Engineer: The target is polynucleotide kinase: MTLYLVTGPPAAGKSTWVRQNARHGDITIDYDAIASVLTPAGGDPHDPPQHIRAVTKAARLAAIDTALMLADQCDVYLIHSMPGEGLLARYRAAGAQVITIDPGQGVVMARCKAERPWRMAQAAKHWYAEQSHSKHTDPASKHDGGVMSW

The starting minibinder is: GLGTDDIDVLENPEDNRMTVIFPDEEALRAFRRRAFELMPEEAERIFAAIEANTRQNAQGEYVSPVRGPSLYRLMEEILKKVFDALYAAEEAQ

Predicted structure:
Amino acid sequence: MTLYLVTGPPAAGKSTWVRQNARHGDITIDYDAIASVLTPAGGDPHDPPQHIRAVTKAARLAAIDTALMLADQCDVYLIHSMPGEGLLARYRAAGAQVITIDPGQGVVMARCKAERPWRMAQAAKHWYAEQSHSKHTDPASKHDGGVMSW
Amino acid sequence: GLGTDDIDVLENPEDNRMTVIFPDEEALRAFRRRAFELMPEEAERIFAAIEANTRQNAQGEYVSPVRGPSLYRLMEEILKKVFDALYAAEEAQ
Repeated sequence: MTLYLVTGPPAAGKSTWVRQNARHGDITIDYDAIASVLTPAGGDPHDPPQHIRAVTKAARLAAIDTALMLADQCDVYLIHSMPGEGLLARYRAAGAQVITIDPGQGVVMARCKAERPWRMAQAAKHWYAEQSHSKHTDPASKHDGGVMSW
Repeated sequence: GLGTDDIDVLENPEDNRMTVIFPDEEALRAFRRRAFELMPEEAERIFAAIEANTRQNAQGEYVSPVRGPSLYRLMEEILKKVFDALYAAEEAQ
């Protein structure tokens, strides 16, 4: 039984990696999958309006809370591009194995721009900036109000 | 010209607050010009607020706060239109 924290920028291939590794009975938690369920037919789950993003974030947090209590009973694949300090501490306390999916900034930025939601490209830029800060700075000095959807 | 990587957008949607960061005054002016070309009525409303509240930070960047649900939504629409146009221009190159 293992908790996997699958991290990486948007458009990196995190959902594909989880699909290829998760087995029957495993728990997978994926912001994009939840946003898709909450988005009516004809809407774009990669660019949901603010109120759908808020509900998706709340639903993901509830799923995370419950899945951490069940992680000793099954494998859990938790996709979270840039968890805050509090959640990251909880993942580490649960013994999470970190899997980073990153095909490189050039590839990621090109993918984000090809799909043309400005939020996705912004999220990717911020992810790479935070990776640089994490190597050399205290996480407490990171930007306030960063993109939470990825 | 204005590149897509030049503009940084920081959101706090819980507070209906957005901050748009431009590397220099020329980038701000180019963004403003493009916004007026694409959405003139919306740009007129948002840039009245932006001009009053834009400040230069220690790095020389121009920091434009956008606050409130109405202005937040207007800026989202403007950002979508402007970025779509910039991405199309980059692809053509």

Analyst: The structures and their effects on binding are all computed, with no experimental test.

Engineer: How does a candidate with binder swaps V9Q, E14Y, Y72T and E76A fare?

Analyst: It comes out far behind in the prediction, with no reliable placement. Originally, V9 on strand 1 rests against target W118 and Q122, while E14 pairs with target K57 and E76 with target R53 and R119. Removing those acids and making V9 polar may all contribute.

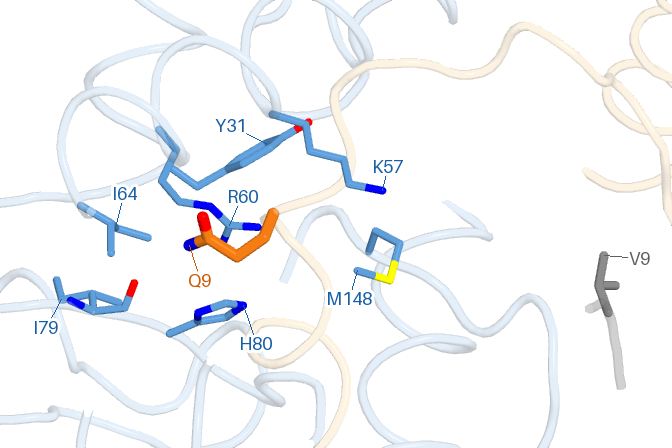
V9Q overlaid on the earlier pose, with the old side chain gray, the new orange, and target residues including K57, R60 and I64 blue. These views use one predicted model apiece and draw its polar contacts as dashes; some don't hold up in repeat predictions, and the text doesn't count them.

Engineer: What about D5N, E11M, Y72T and L79F?

Analyst: The prediction puts it behind the start. D5 and E11 give up salt bridges to target K113 and R119. M11 lies against target W118 and R119 instead, F79 still meets W118, and T72 hydrogen-bonds to target Q50, apparently without compensating.

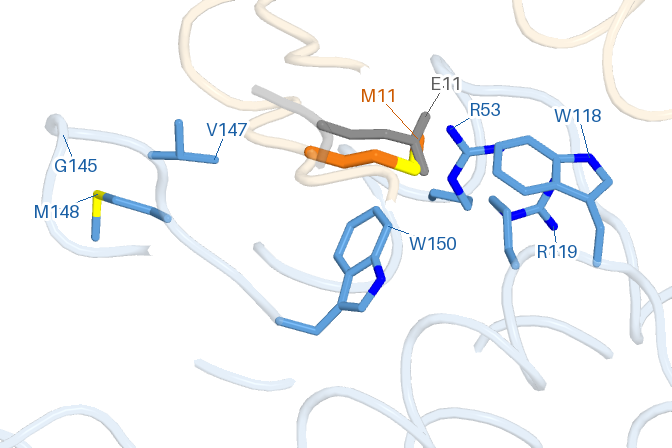
E11M near target W118, R119 and G145.

Engineer: And D5S, D8R, E11N and F83E?

Analyst: Far behind in the prediction, without a dependable pose. Acids that paired with target K113, K125 and R119 disappear, and D8R risks repelling K125. F83E also puts a charge where a ring met target W118.

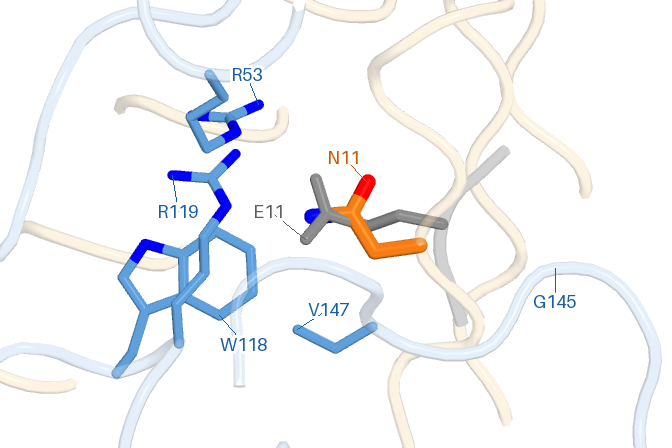
E11N overlaid on the earlier pose, near target R53, W118 and R119.

Engineer: Take D8L, E76D and K80Q.

Analyst: That one trails in the prediction, so the start remains the template. L8 touches target H126 but cannot pair with K125. On helix 3, the shorter D76 holds target R119 but loses R53, and Q80 only grazes W118. The binder shifts, and its T4 and D5 release target K113.

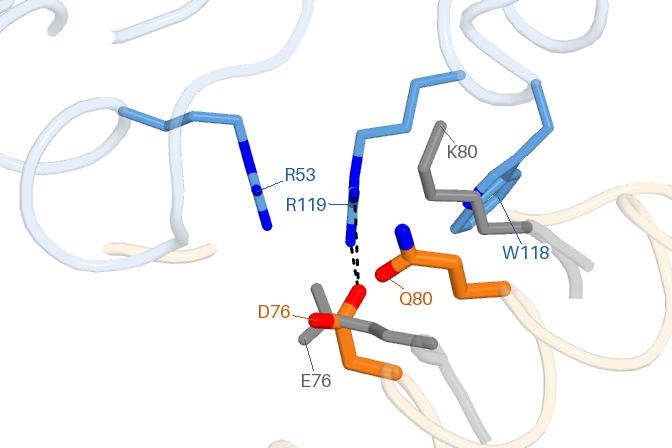
E76D and K80Q beside target R53, W118 and R119.

Engineer: What happens with T4S, P13E and Y87W?

Analyst: It comes out far ahead in the prediction and becomes the template. Loop residue P13 contacted target Q50; E13 instead forms salt bridges with target R53 and R119. On helix 3, W87 keeps target K113 and W118 and trades R116 for A121, while S4 loses the hydrogen bond to K113. Charge pairing and a broader ring plausibly help, though neither is tested alone.

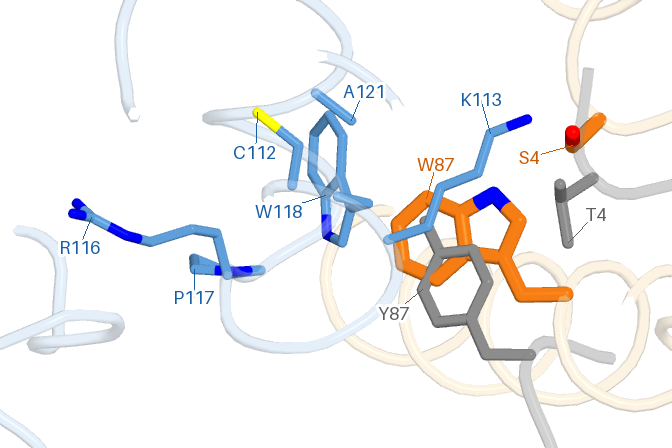
Y87W and T4S with target K113, R116, W118 and A121.

Engineer: From there, D5E, E13D and F83E?

Analyst: The prediction leaves it far behind. E5 still pairs with target K113, and D13 keeps R53 but misses R119. The pose shifts, and binder W87 leaves target W118 and A121. I suspect the charged E83, a poor replacement for phenylalanine against W118's ring.

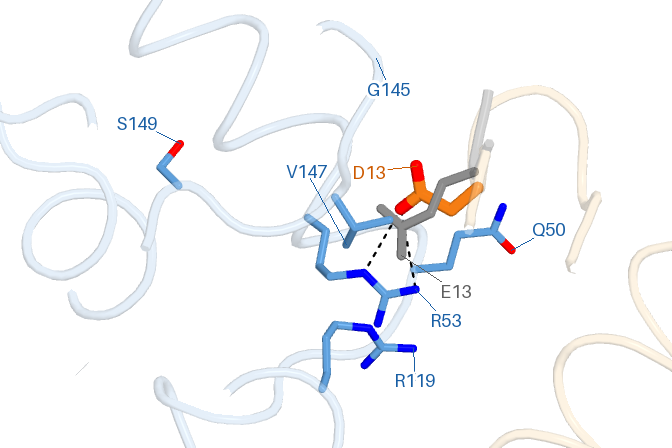
E13D near target Q50, R53 and R119.

Engineer: How about L10Y, E11P and K81S?

Analyst: It falls behind in the prediction. On strand 1, Y10 adds target H126 to leucine's contact with H143, while P11 keeps target W118 but loses the R119 salt bridge. Position 81 has no lasting contact either way. The cause is unclear.

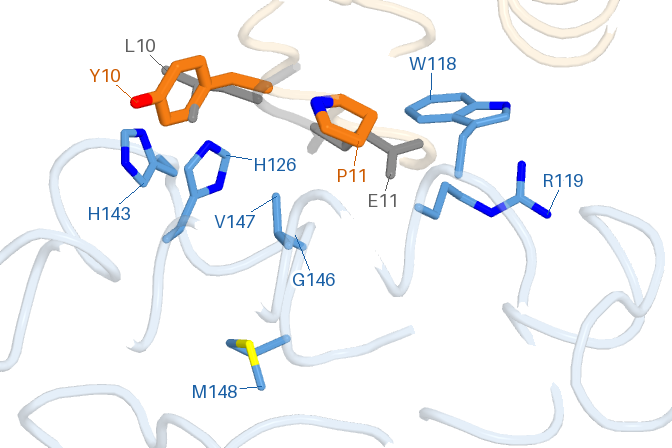
E11P and L10Y with target W118, R119, H126 and H143.

Engineer: Then E11Y, N12P, Q59L and E61S?

Analyst: Far behind the template in the prediction. Y11 spreads over target W118, R119 and W150, but P12 nearly loses target V147, and binder E13 and E14 lose their salt bridges. Bulk at 11 or proline at 12 may displace that loop. Positions 59 and 61 make no sustained contact.

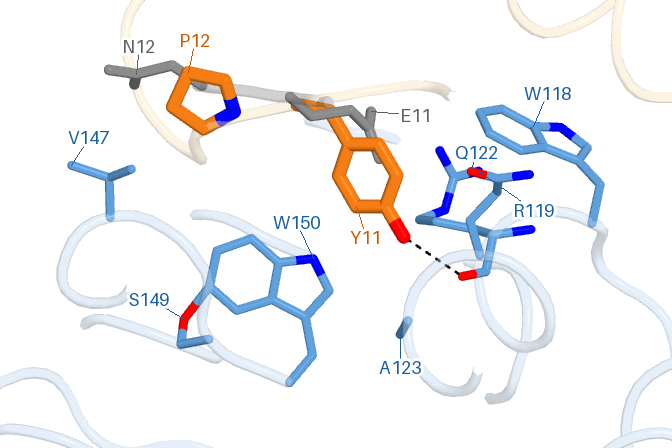
E11Y and N12P near target W118, R119, V147 and W150.

Engineer: What do N12F, M18A, R73L and E76I do?

Analyst: They put the candidate far behind in the prediction. I76 touches target W118 but cannot pair with R53 or R119, and F12 loses target V147. A18 and L73 drop marginal contacts. Binder E13 also releases target R119, and E14 releases K57, so lost charge pairing is a likely cost.

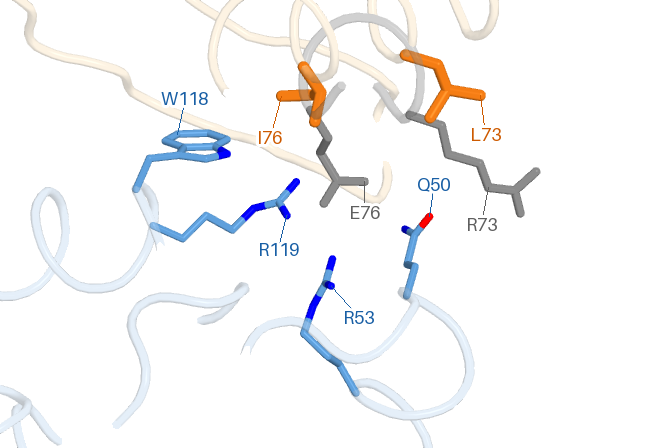
E76I and R73L near target Q50, R53, W118 and R119.

Engineer: Consider D8F, V9Y, N12W and Y72Q.

Analyst: This lands far behind in the prediction, in a different pose. F8 takes over V9's place against target W118 and Q122, Y9 moves to H126 and A129, and W12 leaves V147 for Q50 and K57. Q72 has no regular partner. Strand 1 may not accommodate so much bulk in its original alignment.

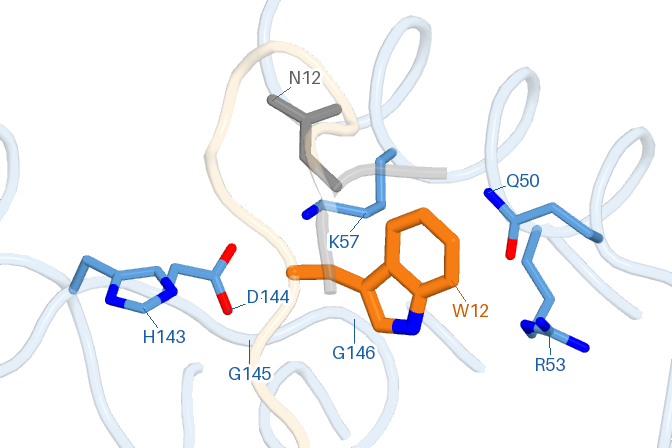
N12W with the old binder overlaid on the new pose, near target Q50, R53 and K57.

Engineer: And S4P, E14R, V63L and K80R?

Analyst: The prediction places it behind. R80 gains a salt bridge to target D47, but R14 loses the one to target K57, which binder E13 picks up. P4 and L63 make no lasting contact. Reversing the charge near that lysine is a plausible penalty.

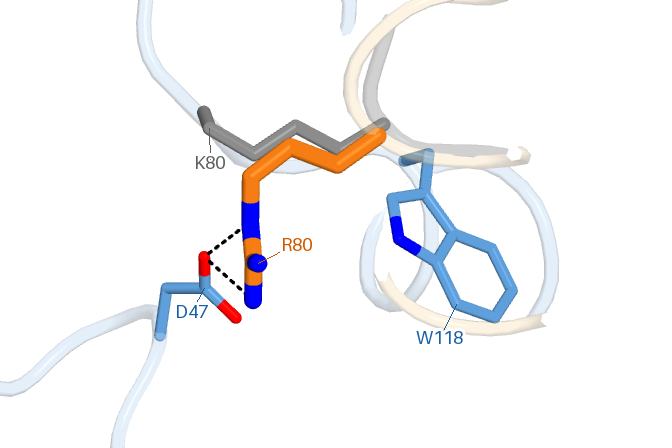
K80R beside target D47 and W118.

Engineer: What of S4D, Y72D, R73Y and L79Y?

Analyst: Far behind in the prediction, with no trustworthy placement. L79 lay against target W118, where tyrosine may be too large or polar. The other replaced residues only brushed the target, so contacts explain little.

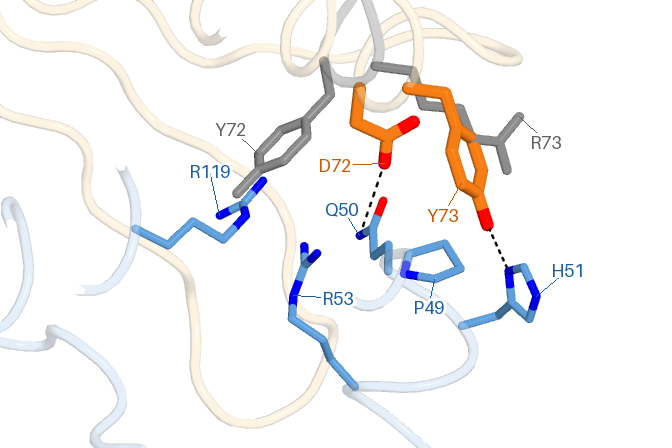
R73Y and Y72D near target Q50, R53 and R119.

Engineer: Suppose the swaps are D8T, E11P, E13D and K80Q.

Analyst: That comes out ahead in the prediction and is the new template. T8 replaces a salt bridge to target K125 with a hydrogen bond. P11 gives up charge pairing but nestles against target W118 and R119, while D13 holds R53 and R119 and adds Q50. Q80, unlike the lysine, settles against target P117 and W118 and hydrogen-bonds to W118's backbone. E11P, E13D and K80Q each appeared in losing candidates, so their value seems to depend on the accompanying swaps.

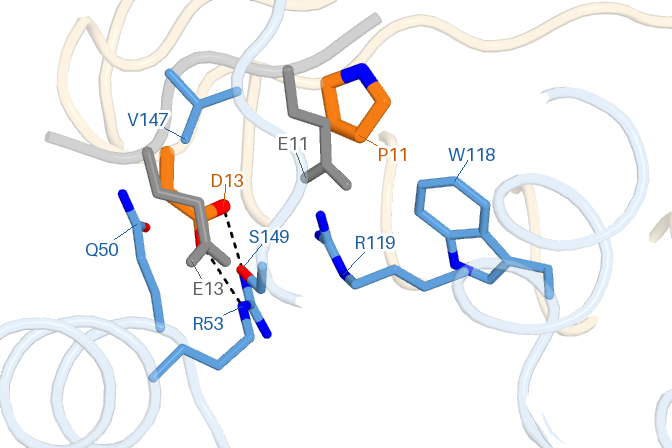
E11P and E13D with target Q50, R53, W118 and R119.

Engineer: Building on that, E76I, Q80F and F83R?

Analyst: It drops far behind in the prediction and finds no reliable pose. These helix 3 positions all contacted target W118. I76 cannot pair with target R53 and R119, F80 lacks glutamine's hydrogen-bonding side chain, and R83 brings positive charge to an already basic surface.

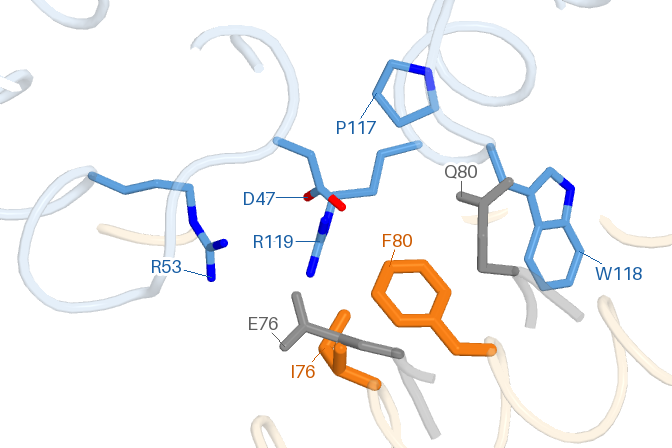
E76I and Q80F near target R53, P117, W118 and R119.

Engineer: How do V9A, N16R, W87F and E90D compare?

Analyst: The prediction has them far behind. A9 retains target W118 and Q122 but loses its backbone bond to H126, and F87 loses W118 while gaining R116. R16 and D90 preserve bonds to target Q50 and K113, respectively. The smaller side chains at 9 and 87 may enclose W118 less well.

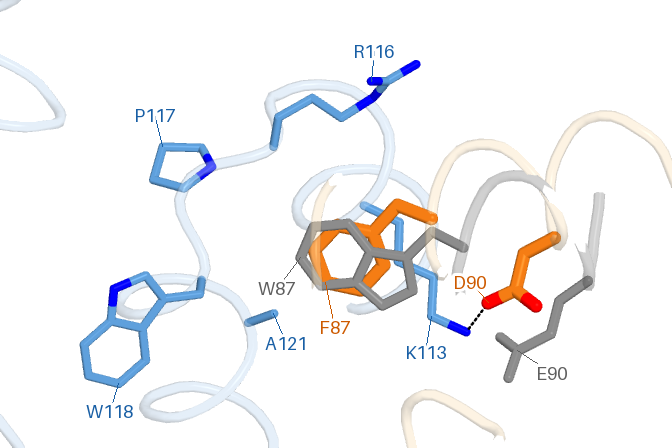
W87F and E90D with target K113, R116, W118 and A121.

Engineer: And I7L, L10Q, P11A and L79Y?

Analyst: This candidate is far behind in the prediction. L7 preserves backbone bonds to target Q122 and K125, but Q10 loses H126 and H143, and A11 merely skims W118 and R119. Y79 keeps target W118 and adds a hydrogen bond to Q122, apparently too little to offset the lost nonpolar contact.

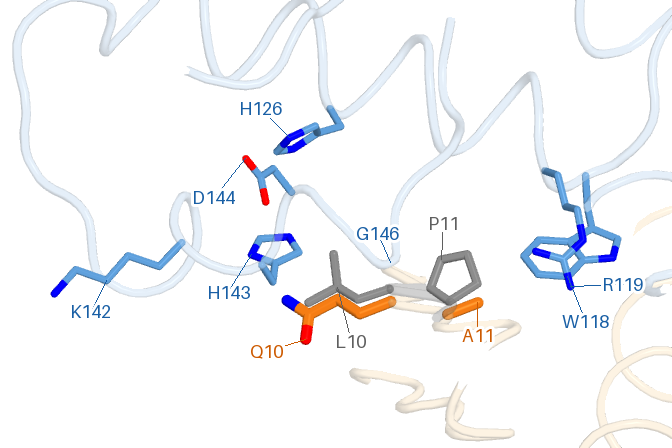
P11A and L10Q near target W118, R119, H126 and H143.

Engineer: What about V9S, L10D and F83V?

Analyst: It comes out far behind in the prediction, its placement uncertain. V9 and F83 flanked target W118, and L10 lay against target H126 and H143. Making these side chains smaller or polar probably strips away useful hydrophobic surface.

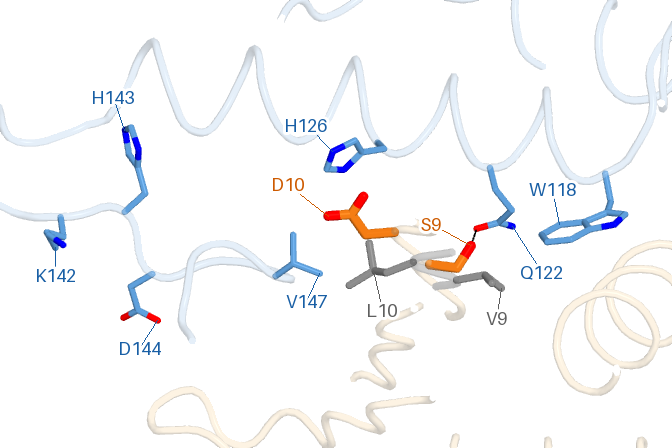
V9S and L10D near target W118, Q122, H126 and H143.

Engineer: Which design is best overall?

Analyst: The template carrying T4S, D8T, E11P, P13D, K80Q and Y87W, which is far ahead of the start in the prediction and has a confidently modeled interface: GLGSDDITVLPNDEDNRMTVIFPDEEALRAFRRRAFELMPEEAERIFAAIEANTRQNAQGEYVSPVRGPSLYRLMEEILQKVFDALWAAEEAQ

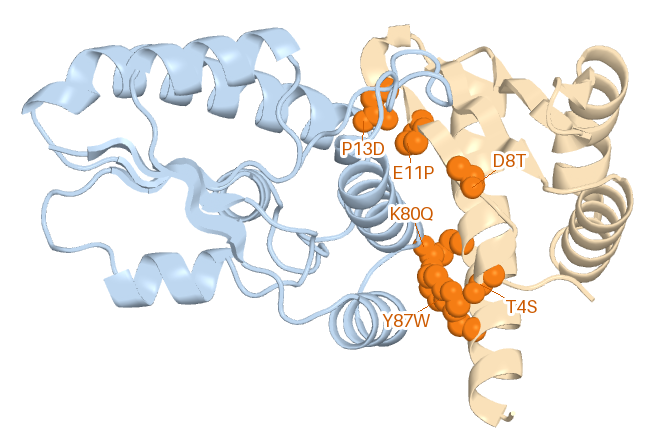
The final complex, target pale blue and binder pale orange, with side chains that differ from the start as orange spheres.

Engineer: What does this target want from a binder?

Analyst: The predictions favor a largely nonpolar cradle for target W118, made of binder V9, P11, M18, L79, F83 and W87, with Q80 bonding to W118's backbone. Alongside it, binder L10 covers target H126 and H143, and the backbone at 7 and 9 bonds to target Q122.

They also favor binder acids facing the target's basic residues: 13 and 76 for R53 and R119, 14 for K57, and 90 for K113. Positions 8 and 11 can do without their acids in a suitable combination.

The predictions argue against charge at 83, losing the acid at 14 or 76, shrinking the cradle, polar residues at 9 or 10, and crowding strand 1 with aromatics. Every candidate combines swaps, so each single-position preference remains an inference.